User: The target is the small ribosomal subunit protein bS6 from Planctomycetota: MPNVPTVSYEAMFLFPQGATADLKGAVEHIKDILTRNGATIIALKKWGDRPLAYPIDKQKRGLYILCYFSVTTDKLGTIERSFNLSEQIIRQLIVRADHLTLEEMQAAEGQADLLIEANLRAESAPAPAAPAAAAPNA

The starting nanobody is: EVQLVESGGGLVQTGDSLRLSCAASGSILSDASSAWFRQAPGKQRELVARVSIFGFIQYADFAKVRFTISRDTAKQTVYLQMSSLRPEDTAVYYCAVDNRYSSYWGQGTQVTVSS

Structure prediction before any mutation:
Amino acid sequence: MPNVPTVSYEAMFLFPQGATADLKGAVEHIKDILTRNGATIIALKKWGDRPLAYPIDKQKRGLYILCYFSVTTDKLGTIERSFNLSEQIIRQLIVRADHLTLEEMQAAEGQADLLIEANLRAESAPAPAAPAAAAPNA
Amino acid sequence: EVQLVESGGGLVQTGDSLRLSCAASGSILSDASSAWFRQAPGKQRELVARVSIFGFIQYADFAKVRFTISRDTAKQTVYLQMSSLRPEDTAVYYCAVDNRYSSYWGQGTQVTVSS
Repeated sequence: MPNVPTVSYEAMFLFPQGATADLKGAVEHIKDILTRNGATIIALKKWGDRPLAYPIDKQKRGLYILCYFSVTTDKLGTIERSFNLSEQIIRQLIVRADHLTLEEMQAAEGQADLLIEANLRAESAPAPAAPAAAAPNA
Repeated sequence: EVQLVESGGGLVQTGDSLRLSCAASGSILSDASSAWFRQAPGKQRELVARVSIFGFIQYADFAKVRFTISRDTAKQTVYLQMSSLRPEDTAVYYCAVDNRYSSYWGQGTQVTVSS
């Protein structure tokens, strides 16, 4: 019986800009990989549609999704492998979130409505607001 | 062994500026998130500012206007530029780094803002 600790992680996912038109699909893809590997999703947030620093697969912009989740540490490798094999995700990186509280993770800015319940109930995603500005660089 | 070492704290007056530095040994800032936290006596630790691995920045509400976080991965250093300091900013400021496998705290640097 493994006594493997449960750890919270921060994940950032980069999707092609076209995924903005099917945000529900991108969210479900992330949820499916996480939950089938035993992860609990703490927060899932659209971070922004942003210019890339350099083109990736001929794309100059991308959709960034921020996720906080928890899982036992022995499952992280399988999760990362599943995301790396995804043909929907351009890039992903996962780091520990040991320094954040659950409240801080859940309060992540723009925690509106990546939740599946709202998207499923609406059938079509609410018309996305045009991005007003990219997140500031520092 | 990996260490984070904060510096730049001290005693200043209301309205002054300070720049905190957090030097990381090794290459731990590559592929990592970095953050500054603070803790005043008798209060809970609170986030000040954070840089994600993709370079996106989050600030606590009290810090959004007056503080700037930055990171120089070539120098393996995280900075916190603080301006218009107030007595309520008095605290120990801690650097924190998370990567895929490990989490690190610095030992802290004291910032004291007098009237």

Where does it sit?

Reply: It covers a sheet that includes target E10, M12, W47, L93 and V95, reaching a helix at L76 and E80 and a loop at D98 and H99. Nanobody numbering is sequential. Every structure and binding outcome here is computed, with nothing measured. Each mutant is compared with the reference, the best design so far.

User: What does Q to S at position 58 do?

Reply: It is predicted to be harmless, with no gain, so the reference stays. Q58 in CDR2 lies against target W47, while serine makes no lasting contact. Binder D31 gains a salt bridge to target R91, and binder W105 loses its hydrogen bond to target H99.

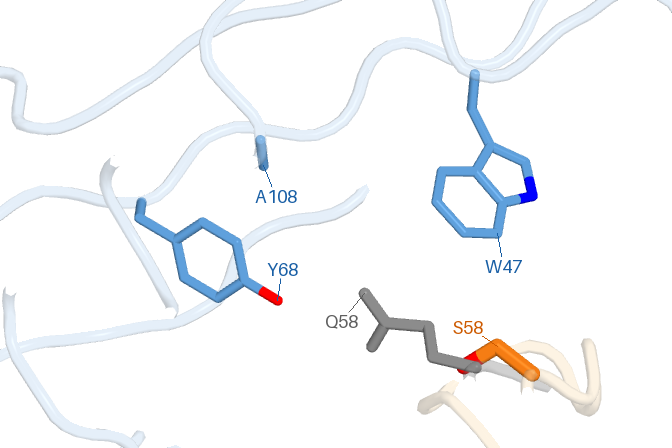
Q to S at position 58 near target W47, with the old side chain gray, the new one orange and target residues blue. In every panel, a dashed line is a polar contact in that particular model; the text follows the consensus of the predictions, so the two can differ.

User: And R to Y at position 100?

Reply: This is computed to be very unfavorable. R100 in CDR3 rests on target L76 and forms a salt bridge with E80. Tyrosine removes that charge pairing, but the mutant has no reliable placement, leaving the cause uncertain.

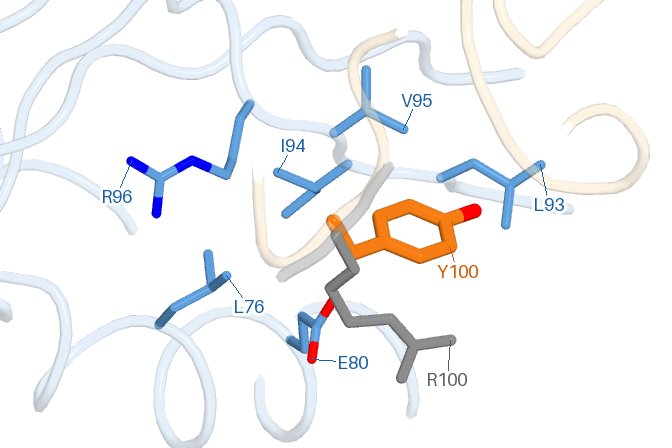
R to Y at position 100, overlaid on the reference pose by target L76 and E80.

User: What about I to L at position 53?

Reply: The mutant is predicted to bind more tightly and becomes the reference. In CDR2, I53 touches target L93 and V95. Leucine keeps both and adds E10, A11 and M12, probably because branching farther from the backbone fits this largely nonpolar patch better.

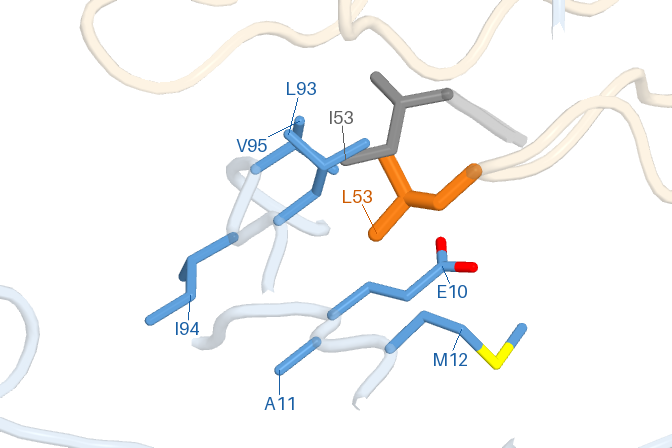
I to L at position 53 among target E10, A11, M12, L93 and V95.

User: Suppose L to K at position 53 comes with F to E at position 54?

Reply: The pair is expected to hurt badly. L53 covers the patch just described, and F54 contacts target M12, Y64, R91 and L93. The mutant cannot be placed with confidence. Burying charges there is plausibly costly, though neither mutation can be blamed alone.

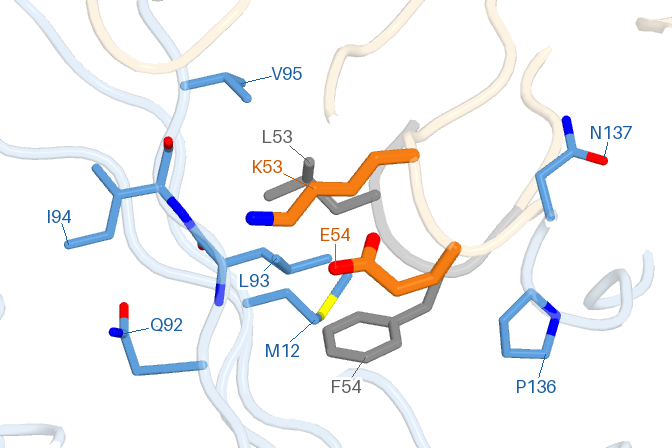
L to K at position 53 and F to E at position 54, overlaid on the reference pose near target M12 and L93.

User: How does R to I at position 100 fare?

Reply: It is far inferior by the score. Isoleucine cannot reproduce arginine's salt bridge to target E80, but without a dependable pose that explanation is tentative.

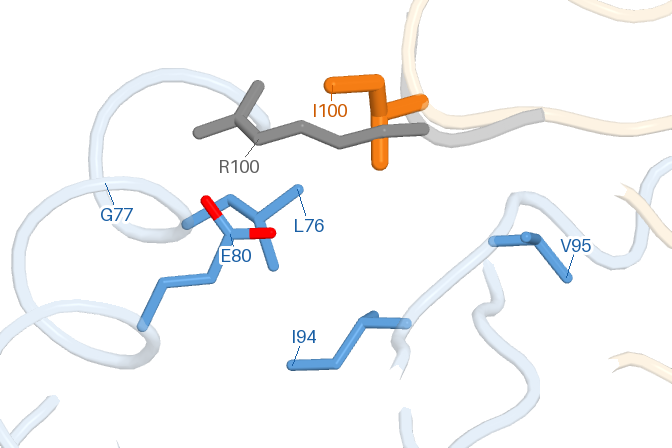
R to I at position 100, overlaid on the reference pose beside target L76 and E80.

User: What of S to V at position 33 with I to L at position 57?

Reply: Together they are predicted to be helpful, and both enter the reference. S33 in CDR1 only grazes target E10 and V95, whereas valine makes nonpolar contact with V95. Position 57 in CDR2 has no persistent contact either way. Valine offers the more visible explanation, but the effects are not separated.

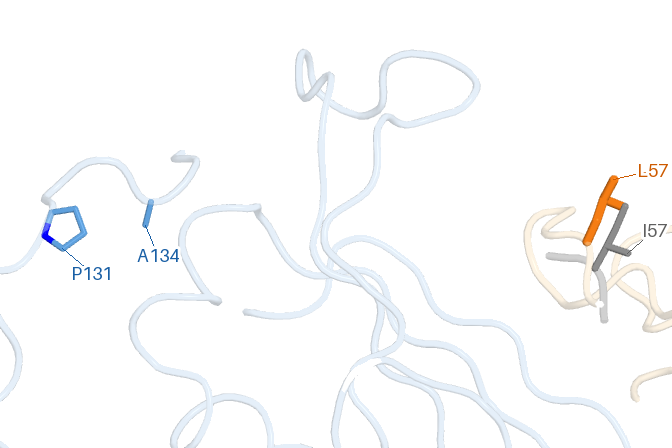
I to L at position 57, with target P131 and A134.

User: And R to I at position 100 on this reference?

Reply: It is again computed to be strongly unfavorable. The nanobody adopts another pose, with I100 against target M12, L14, Y64 and R91 instead of L76 and E80. Arginine may help hold this design in place.

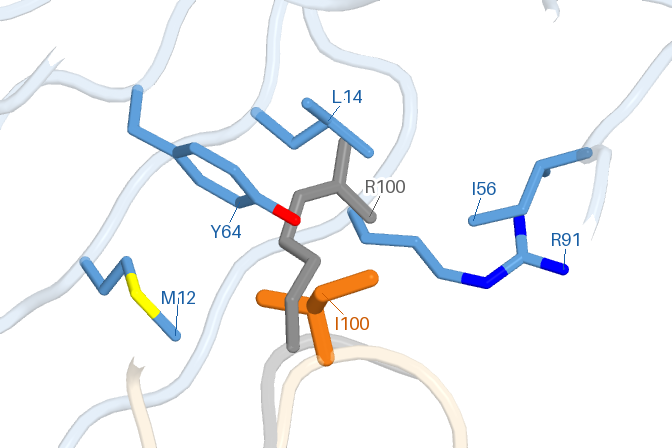
R to I at position 100 near target M12, L14, Y64 and R91, with the old binder overlaid on the new pose.

User: What happens with S to E at position 103?

Reply: Binding is predicted to be much weaker. S103 in CDR3 hydrogen bonds to target D98. Glutamate replaces that bond with neighboring negative charges, which likely repel. The pose shifts, and a new hydrogen bond from binder R50 to target H99 does not make up for it.

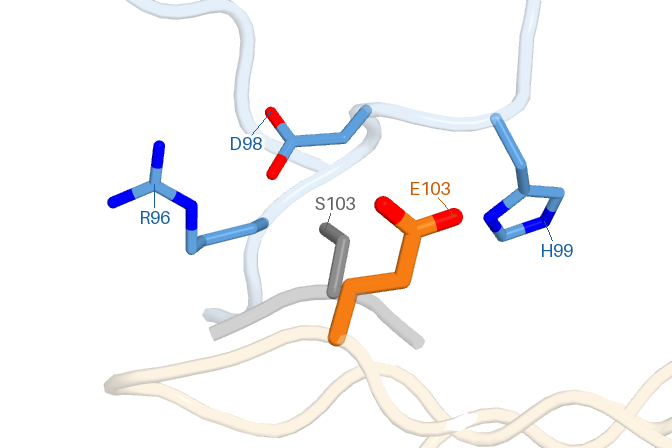
S to E at position 103 beside target R96, D98 and H99.

User: How about L to Y at position 53?

Reply: This is predicted to be very harmful. Of leucine's partners, tyrosine keeps only target L93, adding a backbone hydrogen bond to target Y54 as the pose moves. Binder D31, S52 and F56 lose their links to target R91, E10 and R50, respectively. The ring is probably too bulky.

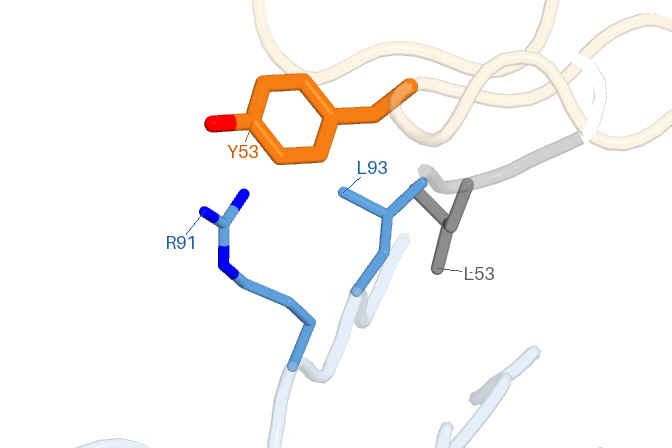
L to Y at position 53 near target R91 and L93, with the old binder overlaid on the new pose.

User: And S to G at position 102?

Reply: The mutant is inferior by the score. Both residues merely brush target R96, so contacts do not explain it. The pose shifts, perhaps because glycine loosens CDR3.

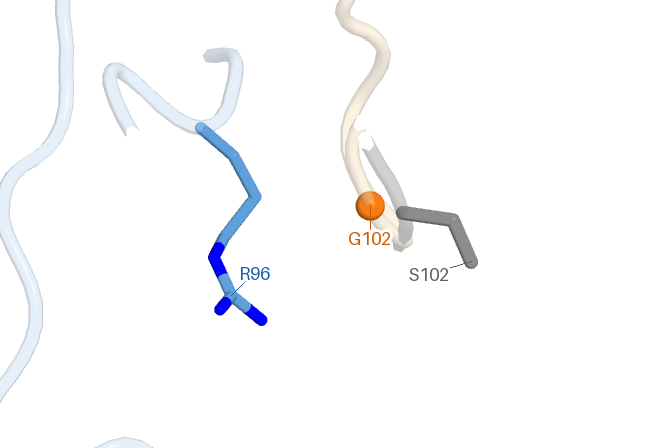
S to G at position 102 near target R96.

User: What does S to M at position 52 do?

Reply: It is computed to be favorable and joins the reference. S52 in CDR2 hydrogen bonds to target E10, while methionine instead lies against W47 and L66. The pose adjusts, and binder Q58 leaves W47. The new nonpolar packing seems to outweigh the lost bond.

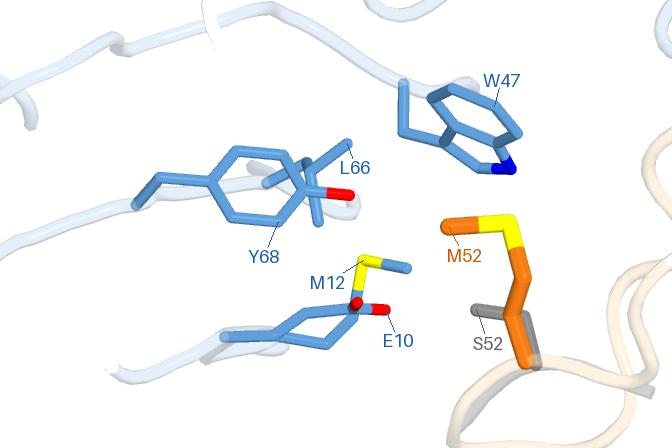
S to M at position 52 among target E10, W47 and L66.

User: What about R to Y at position 100 now?

Reply: This time it is predicted to be neutral, and the reference keeps arginine. Tyrosine retains target L76, adds I94 and swaps the E80 salt bridge for a hydrogen bond. Binder F54 gains target L14, while binder F56 loses target M12. The mutations accumulated since the start may make the charge less necessary.

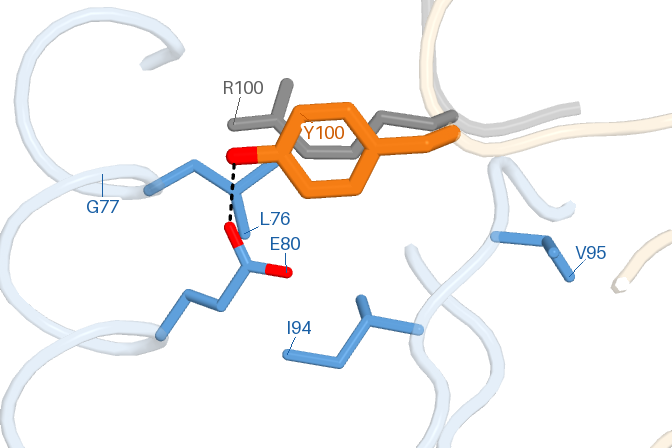
R to Y at position 100 beside target L76, E80 and I94.

User: And F to H at position 56 with R to W at position 100?

Reply: The mutant is predicted to bind far more weakly. F56 in CDR2 nestles among target M12, W47, R50 and Y64, and R100 pairs with E80. Histidine is more polar than phenylalanine, and tryptophan is bulky and uncharged. With no trustworthy pose, either or both could be responsible.

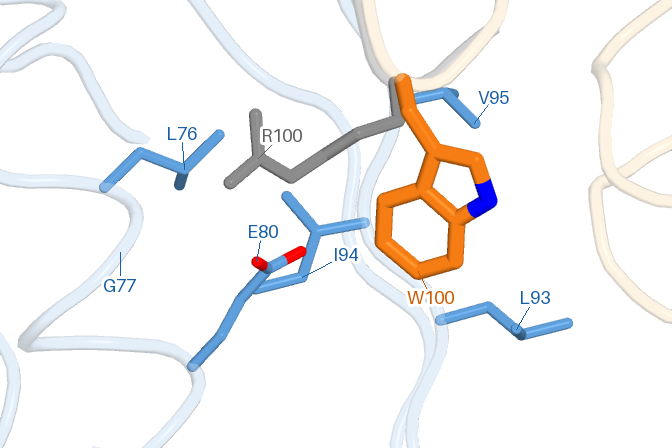
R to W at position 100, overlaid on the reference pose near target L76 and E80.

User: What of D to S at position 98 with R to I at position 100?

Reply: The pair is computed to be about neutral, leaving the reference unchanged. In CDR3, serine removes the like-charge encounter between binder D98 and target D98, keeps the hydrogen bond to target H99 and adds one to the R96 backbone. I100 touches target L76 and I94 but gives up E80. Binder R50 gains a hydrogen bond to H99, which binder A96 no longer touches. Serine may offset the lost salt bridge, but M52 has also arrived since isoleucine last appeared.

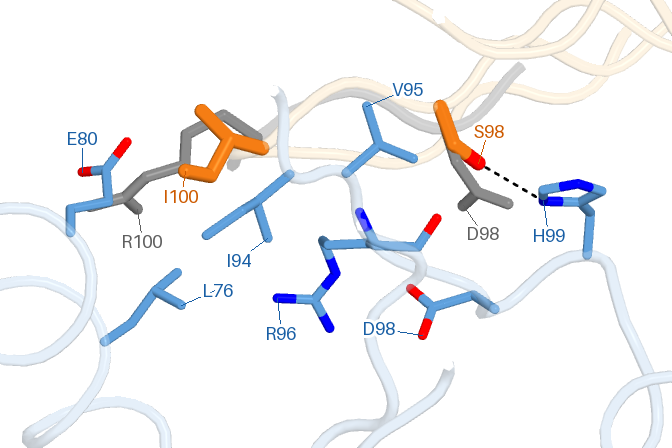
D to S at position 98 and R to I at position 100, with target L76, E80, I94, R96, D98 and H99.

User: How does L to D at position 53 fare?

Reply: It is expected to hurt greatly. Aspartate holds none of leucine's contacts, likely because a short, charged side chain suits neither the nonpolar patch nor target E10. As the pose shifts, binder M52 slides from target W47 and L66 to M12 and L93. Binder D31 leaves L93, and binder F54 picks up target L14.

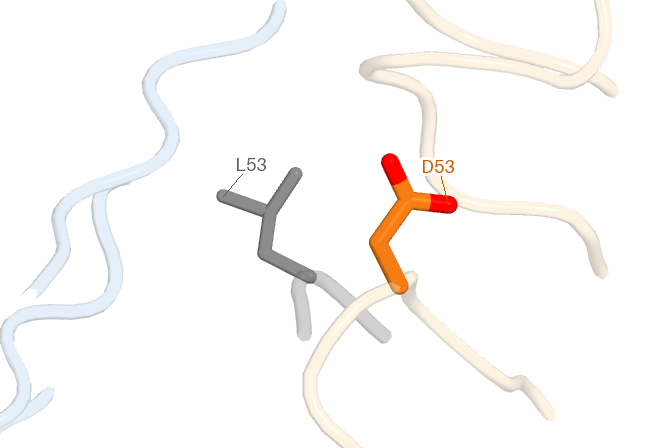
L to D at position 53, with the old binder overlaid on the new pose and no target residue near enough to draw.

User: Which design is best overall?

Reply: It carries V33, M52, L53 and L57, and is far superior to the start by the score, with a confidently predicted interface.

Its sequence is: EVQLVESGGGLVQTGDSLRLSCAASGSILSDAVSAWFRQAPGKQRELVARVMLFGFLQYADFAKVRFTISRDTAKQTVYLQMSSLRPEDTAVYYCAVDNRYSSYWGQGTQVTVSS

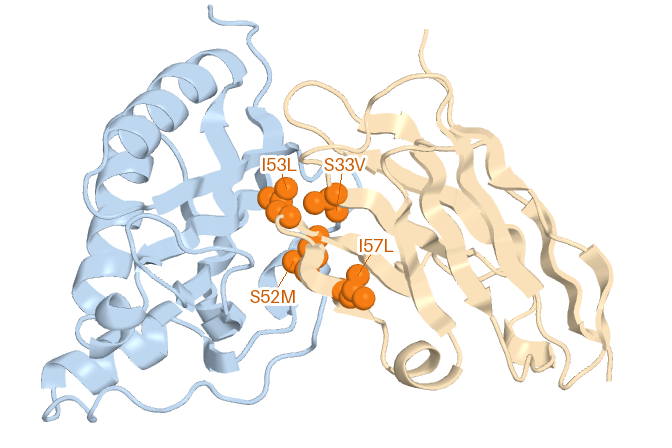
The final complex, with the target pale blue, the binder pale orange and side chains that differ from the start as orange spheres.

User: What does this target want from a binder?

Reply: The predictions favor well-fitted nonpolar side chains over the sheet: leucine at 53 against target M12, L93 and V95, and methionine at 52 against W47 and L66. Binder V33, F54 and F56 extend that cover, though their individual contributions are not isolated.

Polar contacts surround this core. Binder R50 pairs with target E10, N99 bonds to the target R96 backbone, and S103 bonds to target D98. Arginine at 100, facing target E80, is the most dependable choice, with tyrosine or isoleucine tolerated only in certain backgrounds. The predictions argue against aspartate or tyrosine at 53, charges at 53 and 54 together, glycine at 102 and glutamate at 103.